# Mutating a nanobody against an archaeal acylphosphatase

The target was an acylphosphatase from a Candidatus Woesearchaeota archaeon: MPSKRYHFTVHGRVQGVFFRKHIKEKADKLGVKGYVKNGSDGNSVEVVAEGEEQQLKELLKFCKIGPTAAKVNRVDFNEAEFENAFGEFVIEY

The starting binder was a nanobody of 122 residues: QVQLVESGGGVVQAGGSLRLSCAASGSSFKVELWAWYRQAPGNVRRLVAAIDSNNGATNYEDSVRGRFTISRDNAENTVSLQMNSLKPEDTAIYYCNVLYYDSDSGSYRESWGQGTQVTVSS

This is the structural model for those sequences.
């Protein structure tokens, strides 16, 4: 299976609700690498993810739902060029 | 591009029930996740319920858990939302959303319905 790279922006009441922690936990279970950080607008989180397409799909599904405390309004996502840029999934501050 | 058609909205008394339906049409697609969102007057759109088309796993917003049931029909490419014990605070425009794989482009895409009004009178 070819590896891919996706960029997600999760919009909503998604900061201050442990969303980044839950995304990292999910990505680690899936074997997906990359990072998540809070968006500068206070109302988004940004994810860059690399891995197998099936696992990236599962991470996207997770982001579209969000943890119970989050209120997800929409997720913008797009495929980007795979760079093999990450050794693990991290939270960026 | 996958097109979505919602139906089943309307006006109902508090305590009543409605069933929303949404059908997806298009070429060369496979549904991955169905969702219903709603937008109440003066508020942002919020997730109500979702169902994984492959394994049937569901997720619900806390305020609707136990009252609403999401279900899908993979053969017909449809999703439904059974809404029981309706309350005035359930009044909103309800939007169908689908995440799908587009085999022509080789990528995941999403589509939104135009929305259907649900009004619950007290």
């Amino acid at each position: 299976m070819p590896s891919k790279r996706y960029h997600f922006t999760v919009h909503g009441r998604v900061q201050g609700v442990f969303f980044r922690k839950h995304i990292k936990e999910k990505a680690d279970k899936l074997g997906v690498k990359g990072y998540v950080k809070n968006g500068s607008d206070g109302n988004s989180v940004e994810v860059v993810a690399e891995g197998e397409e099936q696992q990236l799909k599962e991470l996207l599904k997770f982001c579209k739902i969000g943890p119970t405390a989050a209120k997800v309004n929409r997720v913008d996502f797009n495929e980007a060029e795979f760079e093999n840029a990450f050794g693990e999934f991290v939270i960026e501050y | 591009q996958v097109q979505l058609v919602e139906s089943g909205g309307g006006v109902v008394q508090a305590g009543g029930s409605l069933r929303l339906s949404c059908a997806a049409s298009g070429s060369s697609f496979k549904v991955e996740l169905w969702a219903w969102y709603r937008q109440a007057p003066g508020n942002v759109r919020r997730l109500v319920a979702a169902i994984d088309s492959n394994n049937g796993a569901t997720n619900y917003e806390d305020s609707v858990r136990g009252r609403f049931t999401i279900s899908r029909d993979n053969a017909e490419n449809t999703v439904s939302l059974q809404m029981n014990s309706l309350k005035p605070e359930d009044t909103a425009i309800y939007y169908c959303n689908v995440l799908y794989y587009d085999s022509d482009s080789g990528s995941y895409r999403e589509s939104w319905g135009q929305g259907t009004q649900v009004t619950v009178s007290s």

The target site combined helical residues (E53, K57, E58, L60, K61, K64 and I65) with strand residues including K4, Y6, N73, F77 and E79. The nanobody's CDR1 and CDR2 lay against the helical part, while CDR3 reached across to the strands. Numbering runs sequentially along each chain, without an antibody numbering scheme.

All structures and binding outcomes here were predicted by computer, and none was measured. Each variant was built from and compared with the reference, the best design up to that point. Every mutation was in the binder.

## E32Q, N97W and S107W

E32Q, N97W and S107W were predicted to be highly detrimental to binding. Binder E32 in CDR1 had formed salt bridges with target K57 and K61, which neutral glutamine cannot do. The tryptophans added bulk at two CDR3 positions that had only grazed the target. No reliable complex emerged, and either effect could have contributed.

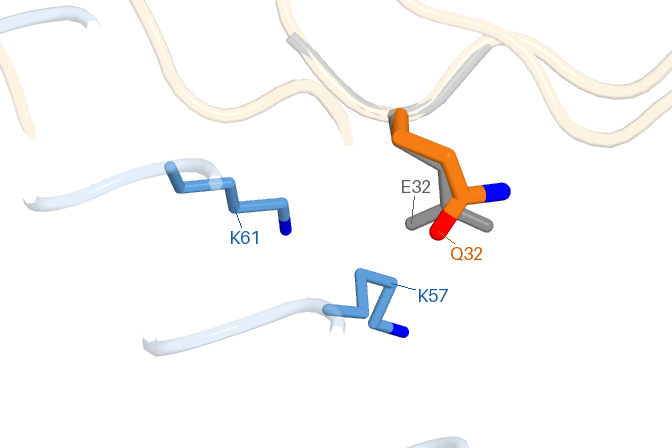
E32Q overlaid on the reference pose near target K57 and K61, with the old side chain gray, the new one orange and target residues blue. Throughout, dashed lines are the polar contacts of just the one model drawn; some don't hold up in repeat predictions, and the text doesn't count them.

## Y101Q, R109S and E110M

The Y101Q, R109S and E110M variant was expected to bind far less tightly than the reference. Within CDR3, Y101 and R109 had made marginal contacts, whereas E110 paired with target K64 and rested against F77. Methionine offers packing but no charge, a possible reason why the binder could no longer be placed with confidence.

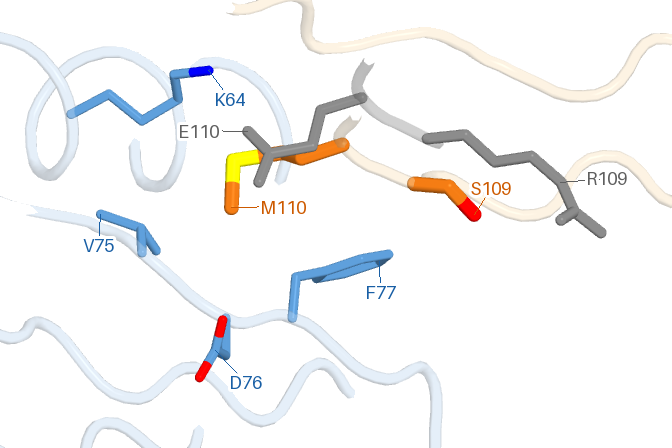
E110M and R109S with target K64, V75, D76 and F77.

## L33Q and N54E

If tested, L33Q with N54E should fall far behind the reference. Binder L33 in CDR1 had packed against target K61 and K64, while N54 in CDR2 brushed K57 and K61. Lysine has a long hydrocarbon stem, which plausibly suited leucine better than polar glutamine. The variant's pose was too uncertain to show new contacts.

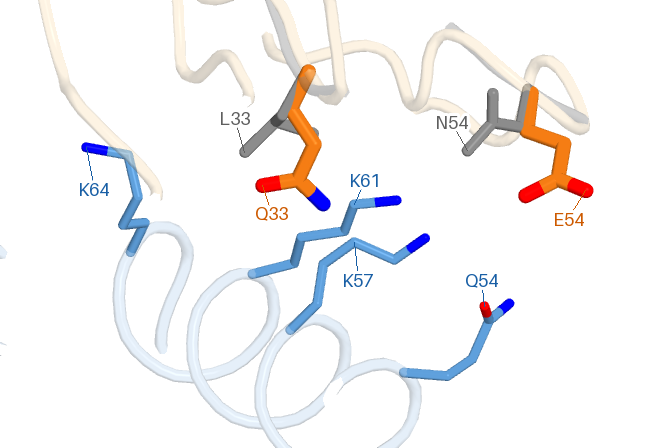
L33Q and N54E overlaid on the reference pose near target Q54, K57, K61 and K64.

## D52Y and N59T

D52Y and N59T brought a steep decline in predicted binding. In CDR2, D52 had formed a salt bridge with target K61, despite the like charge of target E58 nearby, and N59 had lain against I65. Tyrosine removed the charge and added a large ring, perhaps explaining the lack of a dependable pose.

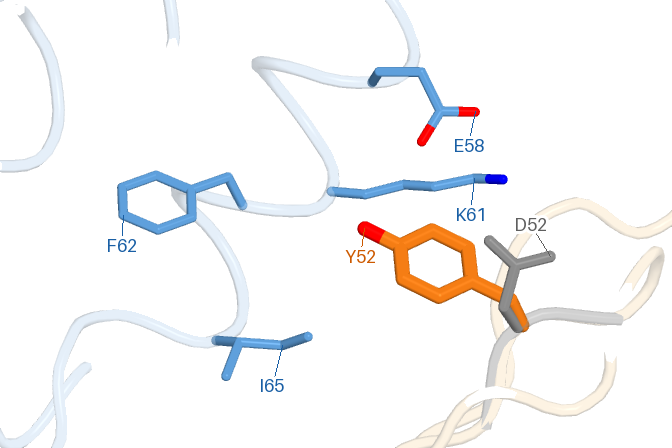
D52Y overlaid on the reference pose near target E58, K61, F62 and I65.

## N59V, L99E and S107F

Together, N59V, L99E and S107F sharply reduced modelled affinity. Binder L99 in CDR3 had packed against target L60, K64 and F77. Burying a carboxylate on such a largely nonpolar surface is usually costly. The binding mode became uncertain, although the other two mutations may have shared responsibility.

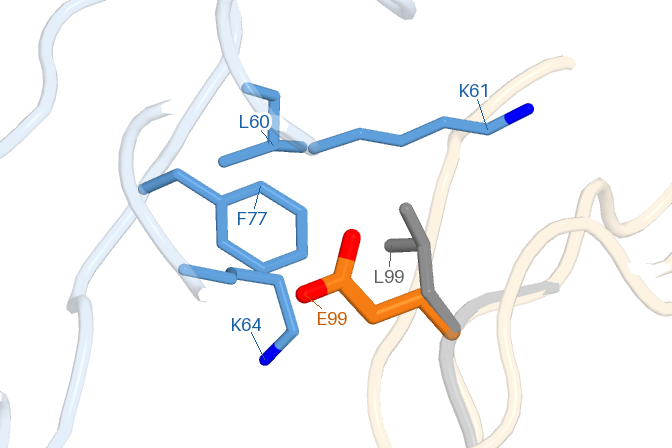
L99E overlaid on the reference pose near target L60, K61, K64 and F77.

## L33R and Y108R

L33R and Y108R were judged likely to be very harmful to binding. Binder L33 had leaned on target K61 and K64, and Y108 in CDR3 on Y6, E53 and K57. Both arginines would bring positive charge toward lysines, suggesting repulsion, and no convincing complex was found.

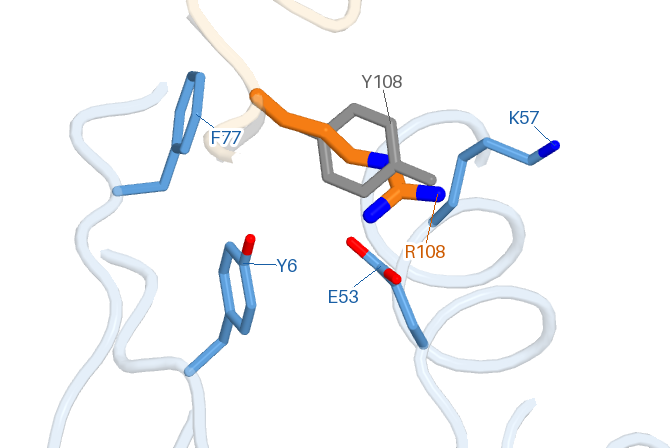
Y108R overlaid on the reference pose near target Y6, E53, K57 and F77.

## Y108H and R109G

The Y108H and R109G variant was predicted to bind much more weakly, with no settled pose. Histidine offered a smaller, more polar ring for packing against target Y6, E53 and K57. Binder R109 had scarcely reached target F77, but glycine could also have loosened the loop.

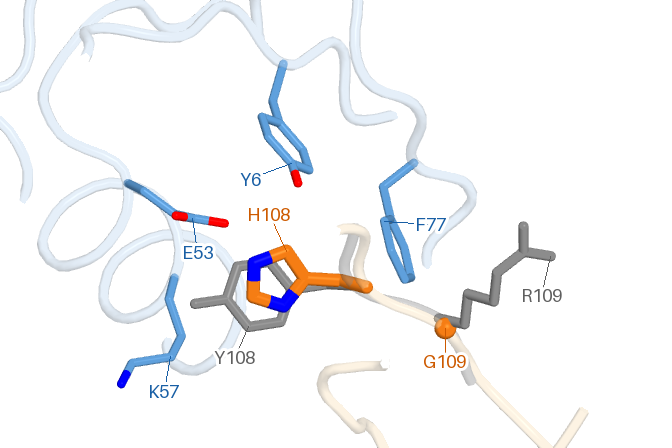
Y108H and R109G overlaid on the reference pose near target Y6, E53, K57 and F77.

## S107G and R109K

In a test, S107G with R109K should come out about level with the reference. Binder S107 had grazed target Y6 and E79, and glycine retained only the touch on Y6. K109 kept arginine's charge and faint contact with target F77. Little changed at the interface, and the starting design remained the reference.

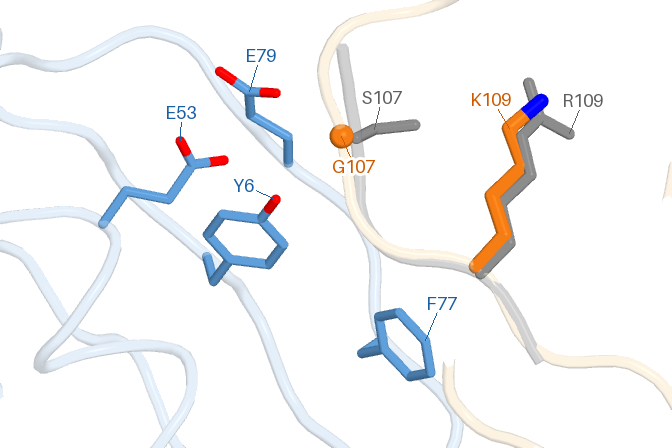
S107G and R109K with target Y6, E53, F77 and E79.

## D52N and N54R

With D52N and N54R, predicted binding dropped heavily and the pose became unreliable. Asparagine preserved the shape of binder D52 but not its salt bridge to target K61, while R54 added positive charge near target K57 and K61. Both changes plausibly made CDR2 a poorer partner for these lysines.

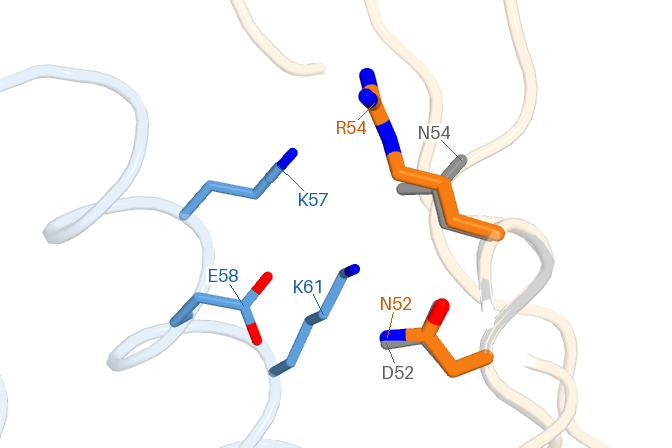
D52N and N54R overlaid on the reference pose near target K57, E58 and K61.

## Y101F and Y108F

Y101F and Y108F were roughly neutral for computed affinity and were not kept. F101 packed against target E53, which Y101 had only brushed. F108 retained the packing on target Y6, E53 and K57 and gained a backbone hydrogen bond to Y6. Binder S107 also hydrogen-bonded to target E79, while binder R46 approached the like-charged target K71. Neither tyrosine hydroxyl appeared essential.

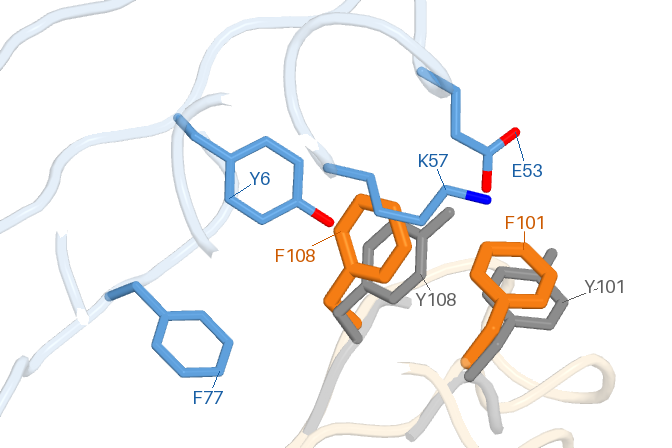
Y108F and Y101F with target Y6, E53, K57 and F77.

## S107T and Y108H

S107T and Y108H were expected to be strongly unfavorable for binding, and no trustworthy pose resulted. Threonine added only a methyl group at a peripheral position near target Y6 and E79. Histidine at 108 had now accompanied two large losses, suggesting, without isolating the cause, that this position preferred a less polar side chain.

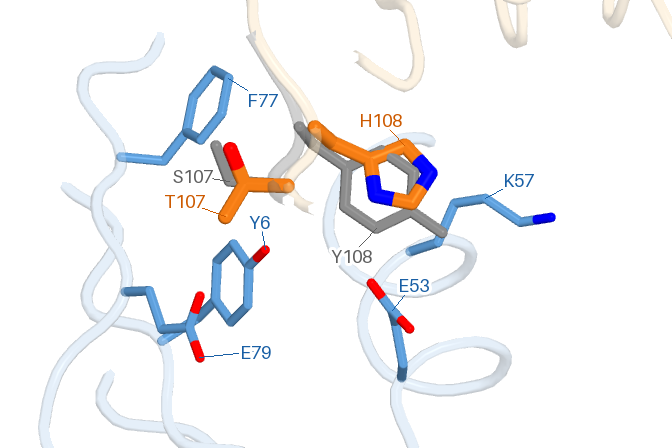
Y108H and S107T overlaid on the reference pose near target Y6, E53, K57, F77 and E79.

## G106E and Y108L

The G106E and Y108L variant was predicted to bind more tightly and became the reference. E106 in CDR3 kept glycine's backbone hydrogen bond to target K4, without a salt bridge. L108 still packed against target Y6 and K57 and added a backbone hydrogen bond to Y6, while binder Y101 took up packing against E53. Position 108 evidently did not need a ring, though neither mutation could be credited alone.

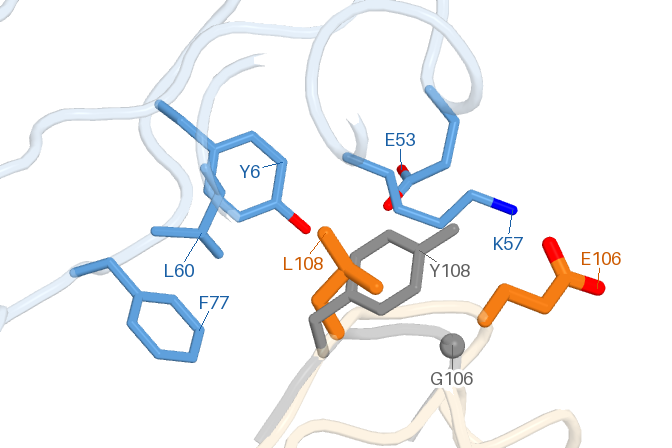
Y108L and G106E with target Y6, E53, K57, L60 and F77.

## E106F and S107F

If tested, E106F with S107F should trail the reference. F106 preserved the backbone bond to target K4, and F107 packed against target E79 where serine had made little contact. Binder L99, however, lost its packing on target K64. Two rings at the edge of the site may have shifted the loop, or the lost negative charge may have mattered.

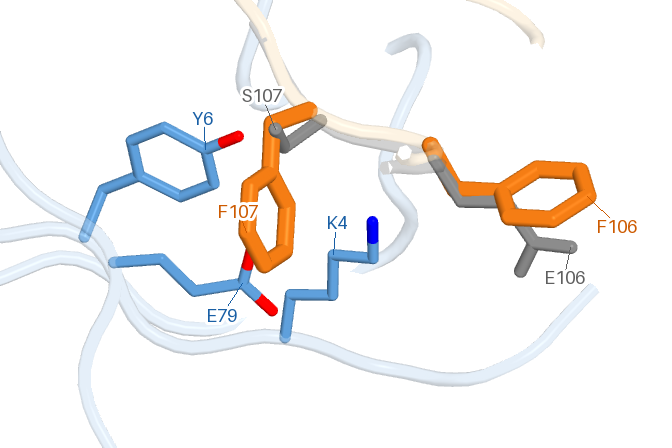
S107F and E106F with target K4, Y6 and E79.

## N59Y and R109K

N59Y and R109K improved predicted binding, and both were carried forward. Y59 lay against target I65, as asparagine had, while binder A50 lost that contact. K109 still only skimmed target F77. An aromatic ring may cover isoleucine better than a small amide does, but the contacts did not clearly explain the gain.

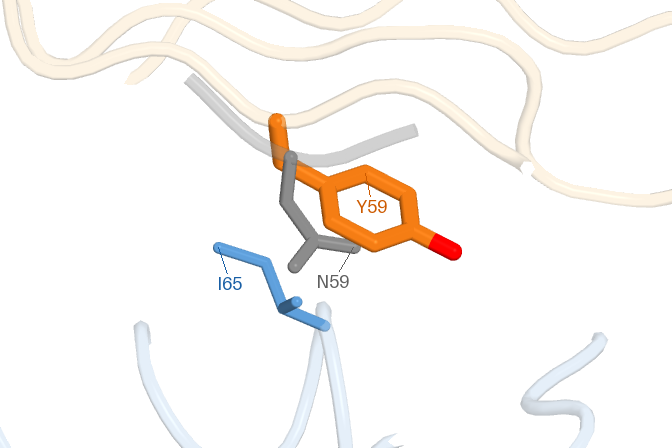
N59Y with target I65.

## N54D, S103R and S105M

N54D, S103R and S105M enhanced modelled affinity, and all three entered the reference. Where N54 had only brushed target K57 and K61, D54 formed salt bridges with both. Positions 103 and 105 in CDR3 made no lasting target contact before or after, so the bridges were the likeliest explanation, though untested alone. The gain came despite like charges approaching (binder D54 to target E58, binder K30 to target K57) and binder L99 losing contact with K64.

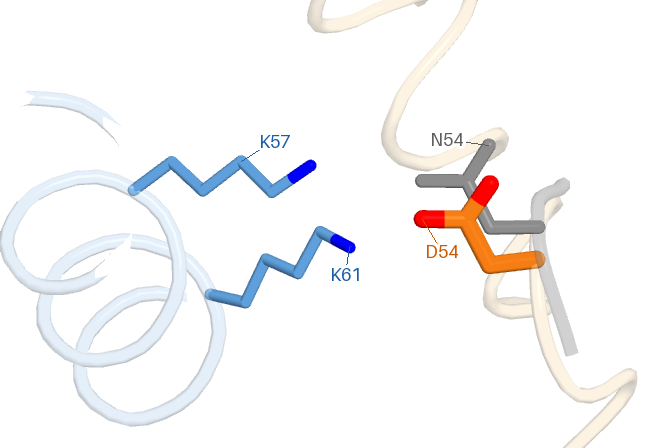
N54D with target K57 and K61.

## D52P and S107G

D52P and S107G were predicted to be severely detrimental to binding. P52 lost aspartate's packing and salt bridge with target K61, while G107 stayed peripheral. Binder D54 also lost its bridge to target K57, E32 its backbone bond to K61, and L108 the packing it had by then made on E53. Since S107G had been tolerated in an earlier background, proline was the likelier cause.

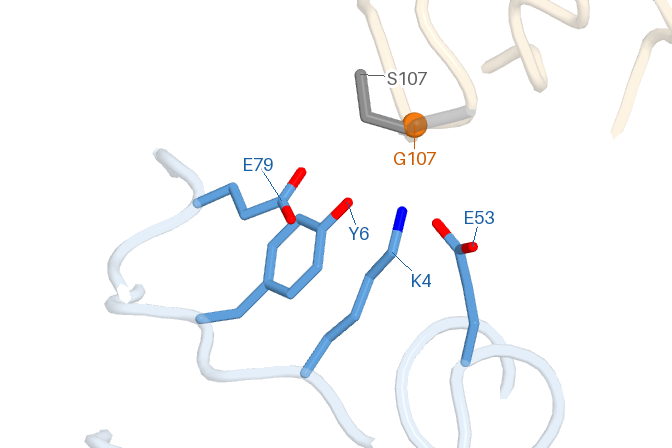
S107G with target K4, Y6, E53 and E79.

## D52Y and L99D

The D52Y and L99D variant was expected to bind far less tightly and had no well-defined pose. Tyrosine again removed the salt bridge to target K61, and aspartate put a charge where leucine had packed against target L60 and F77. The earlier gains did not offset this combination.

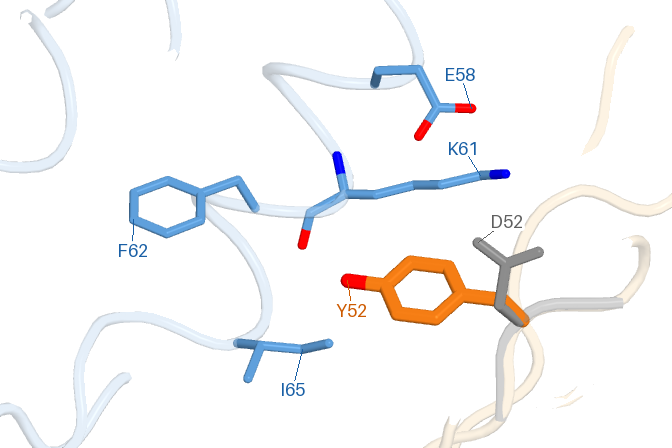
D52Y overlaid on the reference pose near target E58, K61, F62 and I65.

## L33D and Y59K

In a test, L33D with Y59K should finish well behind the reference. D33 still touched target K61 but lost K64 and formed no salt bridge, while binder E32 lost its own bridge to K61. K59 remained against target I65, offering a flexible chain in place of a ring. An acid near lysines was not enough, apparently because position 33 served for nonpolar packing.

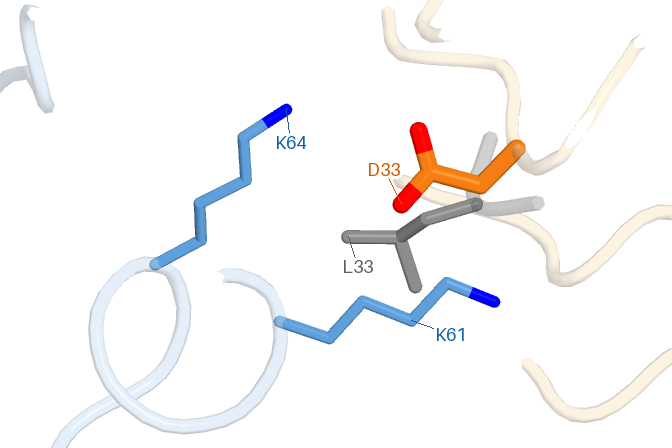
L33D with target K61 and K64.

## Y101K and E106Y

Y101K and E106Y lowered predicted binding. K101 exchanged tyrosine's packing on target E53 for a salt bridge, Y106 kept the backbone bond to target K4, and binder K30 drew away from target K57. These contacts did not explain the decline, although both mutations made the binder more positive against a lysine-rich site.

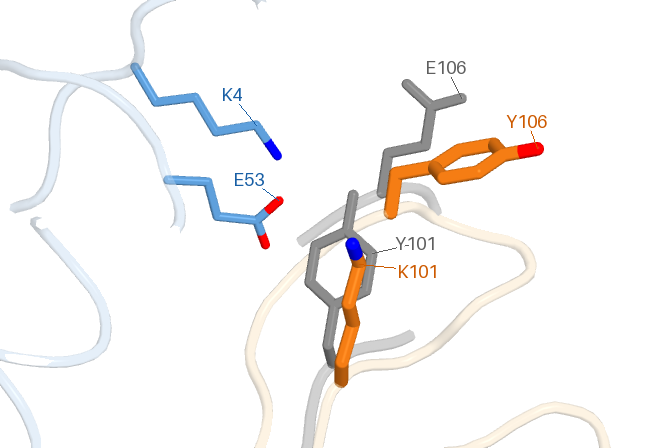
E106Y and Y101K with target K4 and E53.

## The resulting design and the target's preferences

The best design carried N54D, N59Y, S103R, S105M, G106E, Y108L and R109K. It had a confidently modelled interface and far better predicted binding than the start.

Its sequence was: QVQLVESGGGVVQAGGSLRLSCAASGSSFKVELWAWYRQAPGNVRRLVAAIDSDNGATYYEDSVRGRFTISRDNAENTVSLQMNSLKPEDTAIYYCNVLYYDRDMESLKESWGQGTQVTVSS

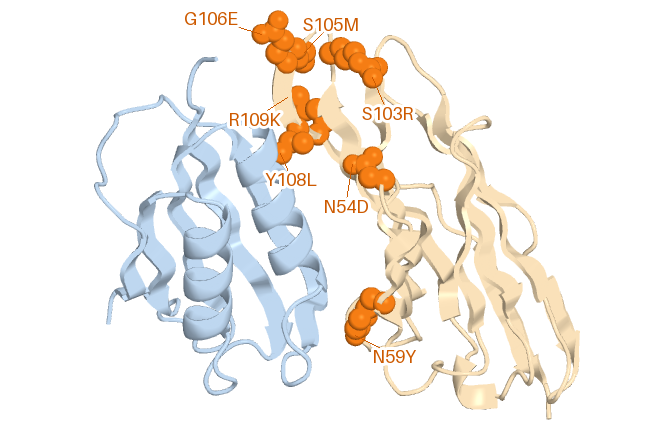
The whole final complex, with the target pale blue, the binder pale orange and side chains that differ from the start as orange spheres.

Although mutations were always tried in combination, the predictions favored a consistent pattern. Acidic binder residues met the target's lysines: E32 and D54 with K57 and K61, D52 with K61, and E110 with K64. Hydrophobic side chains supplied the packing: L33 on the stems of target K61 and K64, L99 on L60 and F77, L108 on Y6, E53 and K57, and Y59 beside L47 on I65. Backbone bonds from binder positions 106 and 108 tied CDR3 to target K4 and Y6.

The predictions disfavored variants that removed the acids at 32, 52 or 110, put polar or charged residues at 33 or 99, placed histidine or arginine at 108, or added aromatic bulk at 106 or 107. Above all, they favored negative charge at the tips of the target's lysines and nonpolar contact along their stems and the neighboring hydrophobic surface.